Fitting a nanobody to a Clostridium carrier-like protein

A cysteine sits in a loop on one side of this binding site, with a patch of strands on the other. The target is a putative Se/S carrier protein-like domain-containing protein from Clostridium, possibly just one domain of it, and the binder is a nanobody. Every structure and outcome here is computed, and no affinity has been measured.

Target sequence: MKKSSGEYLMVFPCYSKAMLIYNKLMEKGCKVNFISTPCEITLGCSYSIRFNEENFEIVKSELKINNIKAKSVYKIVLQDNKEAYQLIKG

Starting nanobody: QVQLQESGGGLVQPGGSLRLSCAASGLISRINITGWFRQAPGKEREFVAMILSTGGRTDYADSVKGRFTISRDNGKNTVYLQMDSLKPEDTAVYYCAAAELITSRYRDASAYDSWGQGTQVTVSS

Predicted structure:
């Protein structure tokens, strides 16, 4: 059952780091979403960037350039027409 | 490919405490969420608590909030359920469960891939 949605979720510990990366990606014309982290994976205020796998290397590059580390990285998969999260980096 | 073994159940008086352990082995890198469920005789298995392997999220059933605490052991593949202020209605077989995928329906038993054999907790009145 390798049903990838083709999307990833990168979780950040604070607003300013998430917003910095988001703005850099938007400047490059990347189609990414800045969202609140899904409730099933965080209890407090947490911010994430959701993006298609085609942008994964660009997102990684922006993190490296800006010396920012994601708190965790999830692959978004579909299971029975529902989104689920598979931890890749925690 | 993940094996789970519960321990720590037993007989305890109302108001007492027990600590359950869930030891994981096998493909433990695939465990991203661990949950505790319980099943009393003649009742459906119900959600008790969950914890993510990252430690960033826990949740509890309303019936146990403030009395039960789920935690993980640093450096070991063990999840604990500390049960304080135990009541006769906490009497049940307690099951540990684990899954690779984290879903919004983690309170449903169907969200979990692997299950332990259960440990009996009896709170005598």
């Amino acid at each position: 059952m390798k049903k990838s949605s083709g999307e990833y979720l990168m979780v950040f510990p604070c607003y300013s780091k998430a917003m910095l990366i988001y703005n850099k990606l938007m400047e490059k014309g990347c189609k990414v979403n800045f969202i609140s982290t899904p409730c099933e994976i965080t209890l407090g205020c947490s911010y994430s960037i959701r993006f298609n796998e085609e942008n994964f290397e660009i997102v990684k590059s922006e993190l490296k350039i800006n010396n920012i580390k994601a708190k965790s990285v999830y692959k978004i998969v579909l299971q029975d027409n529902k989104e689920a999260y598979q931890l890749i980096k925690g | 490919q993940v094996q789970l073994q519960e321990s720590g159940g037993g007989l305890v008086q109302p108001g007492g405490s027990l600590r359950l352990s869930c030891a994981a082995s096998g493909l433990i890198s695939r465990i991203n969420i661990t949950g505790w469920f319980r099943q009393a005789p003649g009742k459906e298995r119900e959600f008790v608590a969950m914890i993510l392997s990252t430690g960033g999220r826990t949740d509890y059933a309303d019936s146990v909030k403030g009395r039960f605490t789920i935690s993980r052991d640093n450096g070991k593949n063990t999840v604990y359920l500390q049960m304080d202020s135990l009541k006769p209605e906490d009497t049940a077989v307690y099951y540990c469960a684990a899954a690779e995928l984290i879903t919004s329906r983690y309170r449903d038993a169907s969200a979990y891939d692997s299950w332990g054999q259960g440990t009996q907790v009896t709170v005598s009145s």

Numbering is sequential along each chain, with no antibody scheme. At the start, the binder's CDR2 lies against the target loop from Cys39 to Leu43. CDR3 reaches both that loop and the strand from Ala84 to Leu87, while CDR1 touches Leu87.

The first trial combines Ser53→Trp and Arg57→Ser in CDR2, which presumably makes the binder far inferior to the starting design. Ser53 only grazes the target's Leu87, but Arg57 hydrogen-bonds to the Cys39 backbone and lies along Glu40 through Leu43. The variant cannot be placed reliably. Losing arginine's long reach is a plausible cause, though the bulky tryptophan may contribute.

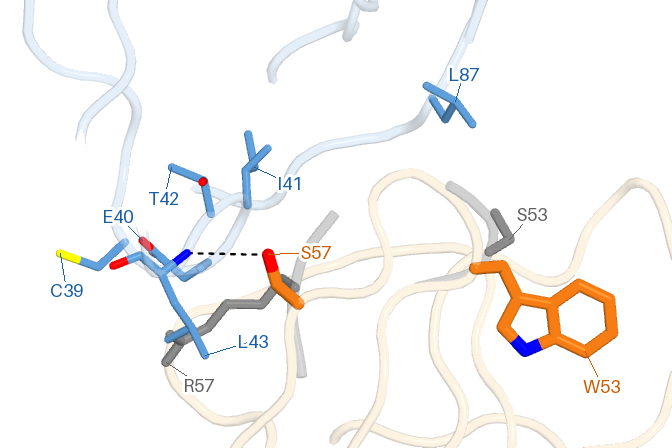
Arg57→Ser and Ser53→Trp near target Cys39 to Leu43 and Leu87, with old side chains gray, new ones orange and target residues blue. Throughout, dashed lines are the polar contacts of just the one model drawn; the text goes by what most predictions agree on, which may be fewer bonds.

With Met50→Phe, also in CDR2, predicted binding weakens. Met50 has no steady hold on the target, yet the phenylalanine variant has no dependable pose. The contacts don't explain this.

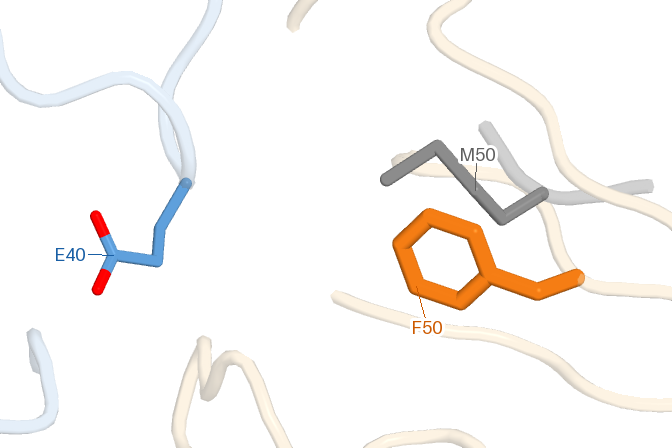
Met50→Phe beside target Glu40.

Against the target, the Asn32→Ser variant is predicted to perform far better than the best design so far. This CDR1 asparagine rests against the target's Leu87, whereas serine hydrogen-bonds to its backbone. The shorter side chain probably puts a hydroxyl at a suitable distance. The binder's Ile102 also gains contact with Tyr74, while Glu100, Thr103 and Arg105 lose some packing. Ser32 is carried forward.

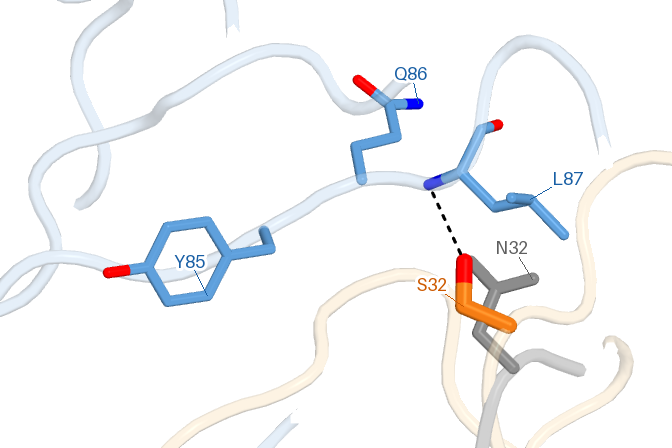
Asn32→Ser beside target Tyr85, Gln86 and Leu87.

In CDR3, Leu101→Asp with Ile102→Leu presumably leaves the binder far inferior to the best design so far. Leu101 nestles among the target's Lys2, Val77, Gln79, Ala84 and Gln86. Ile102 touches Glu40 and Tyr74 and forms a backbone-to-backbone hydrogen bond with Tyr85. No trustworthy pose emerges for the variant. Putting a charge against valine and alanine could be costly, but so could changing the branching at 102.

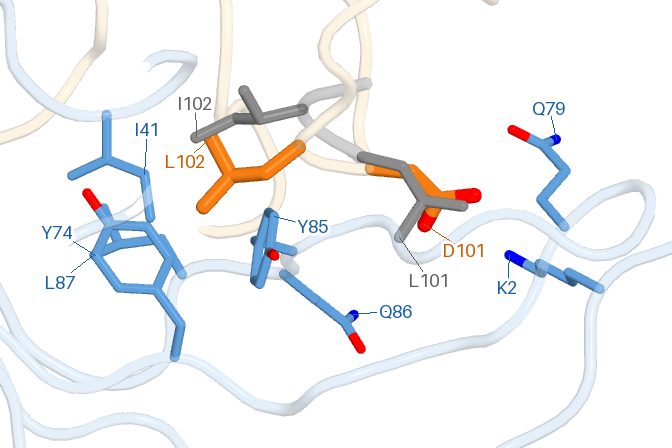
Leu101→Asp and Ile102→Leu, laid onto the earlier design's pose, with target Lys2, Ile41, Tyr74, Gln79 and Tyr85 to Leu87.

With Leu52→Tyr in CDR2, modelled binding weakens. Leucine leans on the target's Ile41, while tyrosine hydrogen-bonds to the Glu40 backbone instead. Other contacts appear, including a salt bridge from the binder's Asp113 to Lys2, but Ser32 and Thr54 lose Leu87 and Arg57 loses Ile41. The larger ring may push the binder out of position.

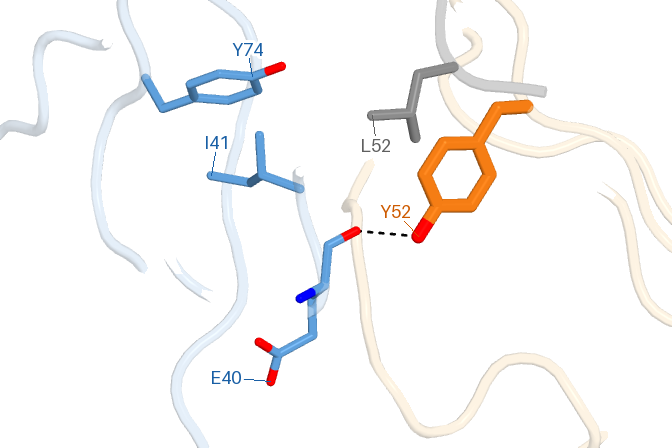
Leu52→Tyr beside target Glu40, Ile41 and Tyr74.

The variant with Ser32→Gly and Leu101→Tyr is expected to perform far worse than the best design so far. Glycine has no hydroxyl, and the bond to the target's Leu87 disappears. Tyrosine keeps Lys2, Val77 and Gln86 but misses Gln79 and Ala84. Either loss could account for the drop.

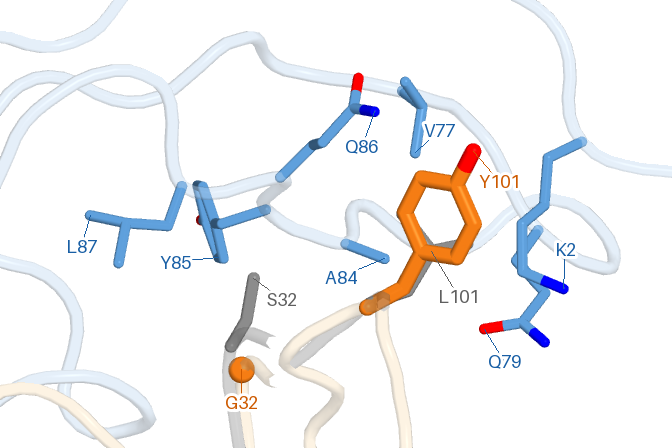
Leu101→Tyr and Ser32→Gly with target Lys2, Val77, Gln79 and Ala84 to Leu87.

Ser32→Asn together with Ile102→Phe presumably makes a far poorer binder than the best design so far. The edits replace the serine bonded to the target's Leu87 and the isoleucine against Glu40 and Tyr74, and the pose becomes uncertain. Asparagine is already known to fare much worse at 32, so this says little about phenylalanine.

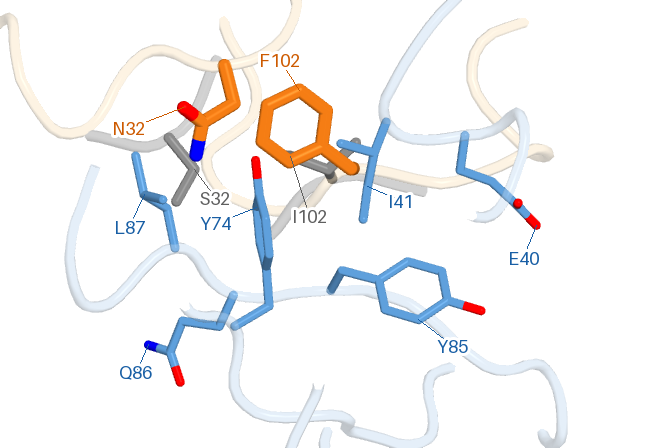
Ile102→Phe and Ser32→Asn with target Glu40, Ile41, Tyr74 and Tyr85 to Leu87.

With Thr103→Asn in CDR3, predicted binding declines. Threonine only brushes the target's Glu40, Gln79 and Ala84. Asparagine hydrogen-bonds to Gln79 and settles against Ala84, and the binder's Tyr106 gains Glu40. These added contacts leave the decline unexplained.

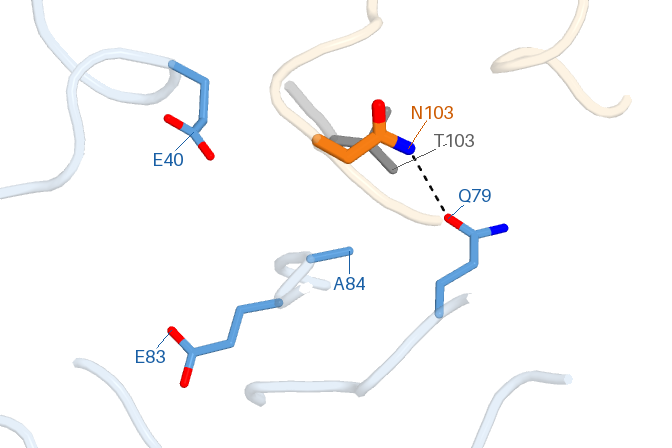
Thr103→Asn among target Glu40, Gln79, Glu83 and Ala84.

The variant with Leu52→Thr and Glu100→Ala is predicted to outperform the best design so far. Both side chains shrink: position 52 now only skims the target's Ile41 and Glu40, and position 100, in CDR3, gives up its hydrogen bond to Gln86. Meanwhile the binder's Gly56 gains a backbone-to-backbone bond with Leu43, and Tyr106 meets Glu40. Less bulk may let the loops seat more closely, though neither edit can be credited alone. Both are carried forward.

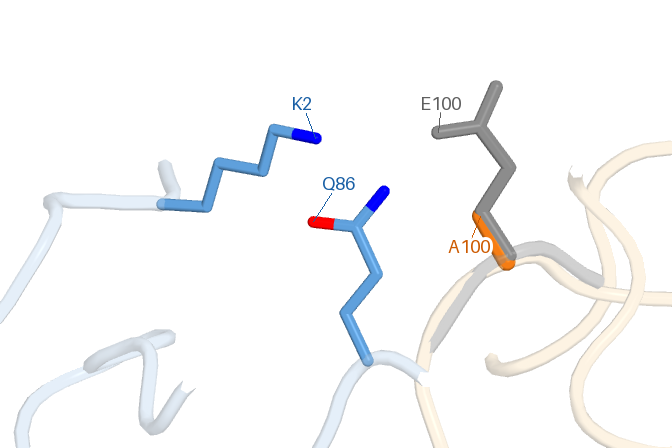
Glu100→Ala beside target Lys2 and Gln86.

Ser32→Leu presumably makes the binder far inferior to the best design so far. Leucine touches the target's Leu87 but cannot hydrogen-bond through its side chain. Thr54 also loses Leu87, and Gly56 and Arg57 lose their bonds to Leu43 and Cys39. New CDR3 links to the target's Gln79 and Asp80 apparently don't compensate.

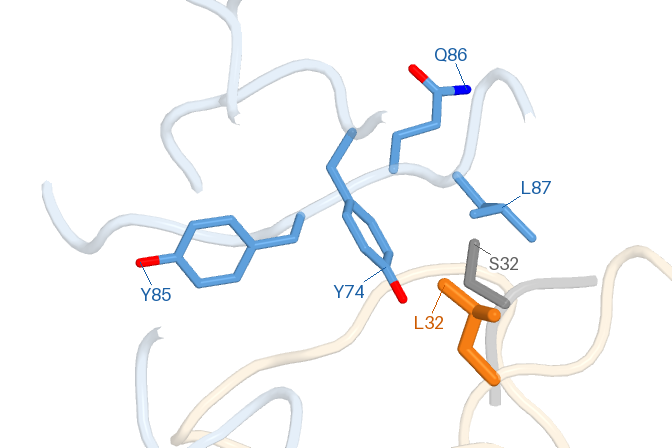
Ser32→Leu beside target Tyr74 and Tyr85 to Leu87.

With Ser32→Gln and Ser53→Ala, computed binding weakens sharply. Glutamine is polar, yet it lies against the target's Leu87 without the backbone bond, perhaps because it is too long. Alanine loses serine's faint touch on Leu87, and Thr54 loses that residue too. The pattern resembles the leucine result, although Ala53 may share the responsibility.

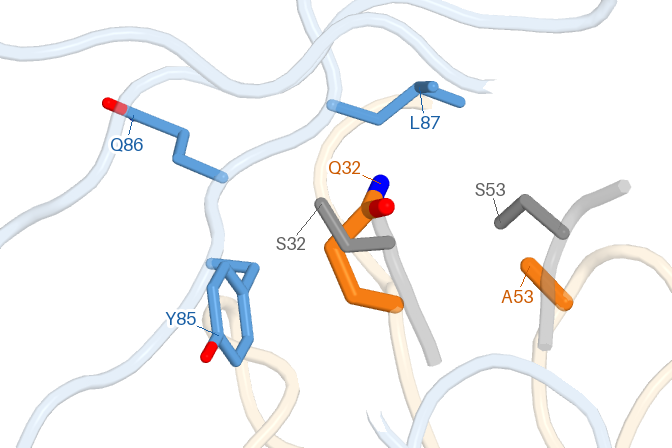
Ser32→Gln and Ser53→Ala near target Tyr85 to Leu87.

The Ser53→His variant is expected to perform on par with the best design so far. Histidine turns a glancing touch on the target's Leu87 into real packing. There seems to be room for this ring but little reward, and Ser53 stays.

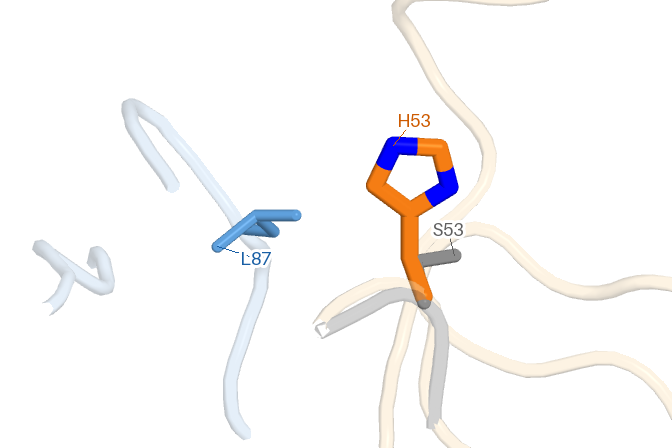
Ser53→His beside target Leu87.

Ser53→Asn with Ile102→Tyr presumably leaves the binder well below the best design so far. Asparagine makes no lasting contact. Tyrosine keeps isoleucine's contacts and adds packing with the target's Ile41 and Tyr85, but Ser32 and Thr54 lose Leu87 and Arg57 loses Glu40. The ring may wedge the other loops away, though it isn't tested alone.

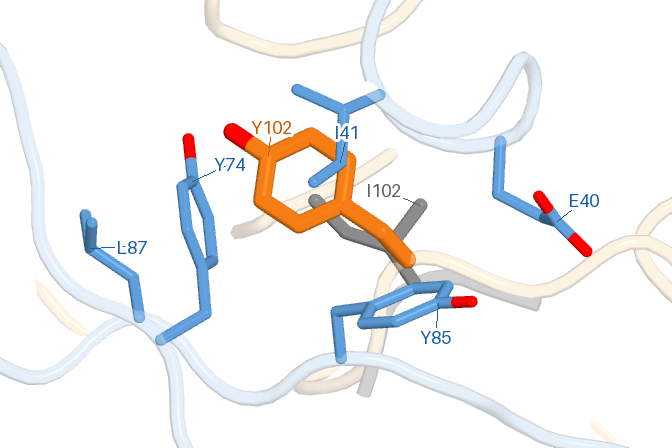
Ile102→Tyr among target Glu40, Ile41, Tyr74, Tyr85 and Leu87.

With Ala111→Arg in CDR3, predicted binding holds steady. Alanine has no stable contact, while arginine forms a salt bridge with the target's Asp80. Charge pairs at an interface's rim often add little because water competes for both partners, which may apply here. Ala111 stays.

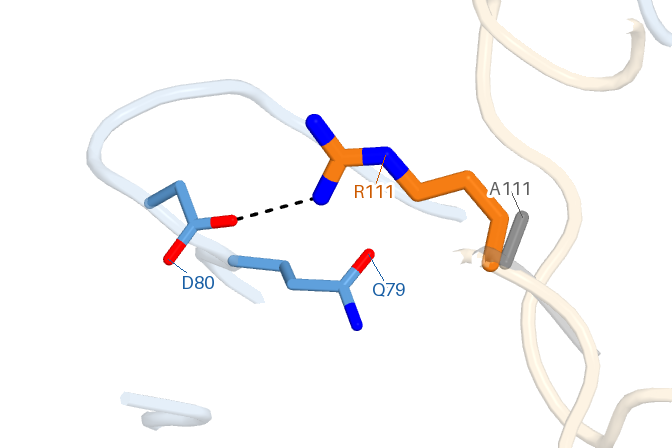
Ala111→Arg beside target Gln79 and Asp80.

The variant with Thr58→Ser in CDR2 and Tyr106→Ile in CDR3 is predicted to perform worse than the best design so far. Serine loses a light touch on the target's Leu43, and isoleucine loses tyrosine's contact with Glu40. Gly56 trades its Leu43 bond for one to Thr42, which Arg57 no longer packs against. Either edit could be unsettling the hold on this loop.

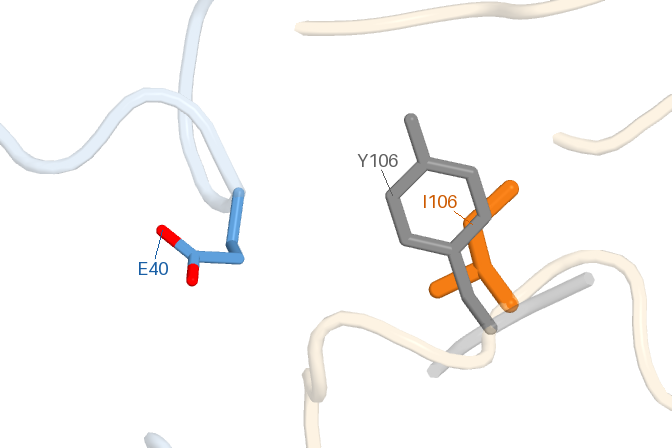
Tyr106→Ile beside target Glu40.

Ile102→Ala presumably makes the binder far inferior to the best design so far. Alanine keeps the backbone bond with the target's Tyr85 and the contact with Glu40, but falls short of Tyr74. Thr54 also loses Leu87, and Arg57 loses Glu40 and Ile41. Isoleucine's side chain therefore seems to matter, perhaps by filling the space between loop and strands without crowding it.

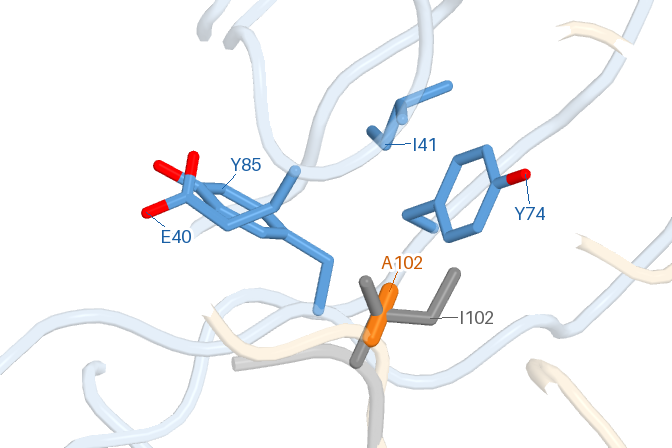
Ile102→Ala among target Glu40, Ile41, Tyr74 and Tyr85.

The best design overall carries Asn32→Ser, Leu52→Thr and Glu100→Ala. It is predicted to bind far better than the start, with moderate confidence in the modelled interface.

Final nanobody: QVQLQESGGGLVQPGGSLRLSCAASGLISRISITGWFRQAPGKEREFVAMITSTGGRTDYADSVKGRFTISRDNGKNTVYLQMDSLKPEDTAVYYCAAAALITSRYRDASAYDSWGQGTQVTVSS

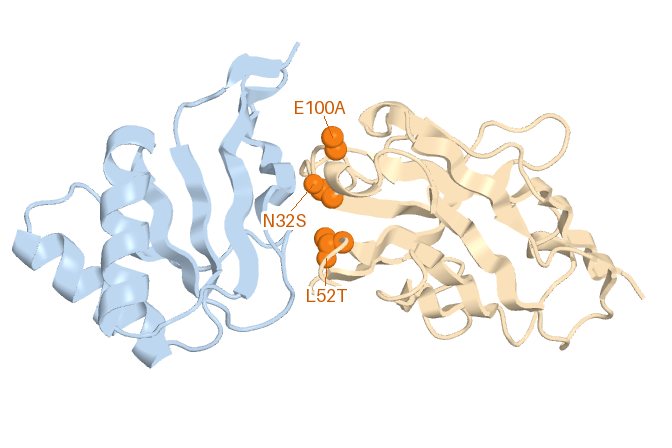
The whole final complex, with the target pale blue, the binder pale orange and side chains that differ from the start as orange spheres.

For this target, the predictions favor hydrogen bonds to exposed backbone, supported by closely fitting side chains. The clearest preferences on the binder are a small hydroxyl at 32, reaching the target's Leu87 backbone, and isoleucine at 102, against Glu40 and Tyr74 with its backbone bonded to Tyr85. Along the target's cysteine loop, the favored design uses the long Arg57, the backbone of Gly56 and the ring of Tyr106. On the strands, the nonpolar Leu101 covers Val77, Ala84 and Gln86, and Thr54 meets Leu87. The evidence for Arg57, Leu101 and Tyr106 comes from paired edits, as does that for small residues at 52 and 100.

The predictions argue against longer side chains at 32, aromatic rings at 50 or 52, alanine at 102 and asparagine at 103. They also suggest that an extra contact is seldom worth much here if it costs the hold on Leu87 or the cysteine loop.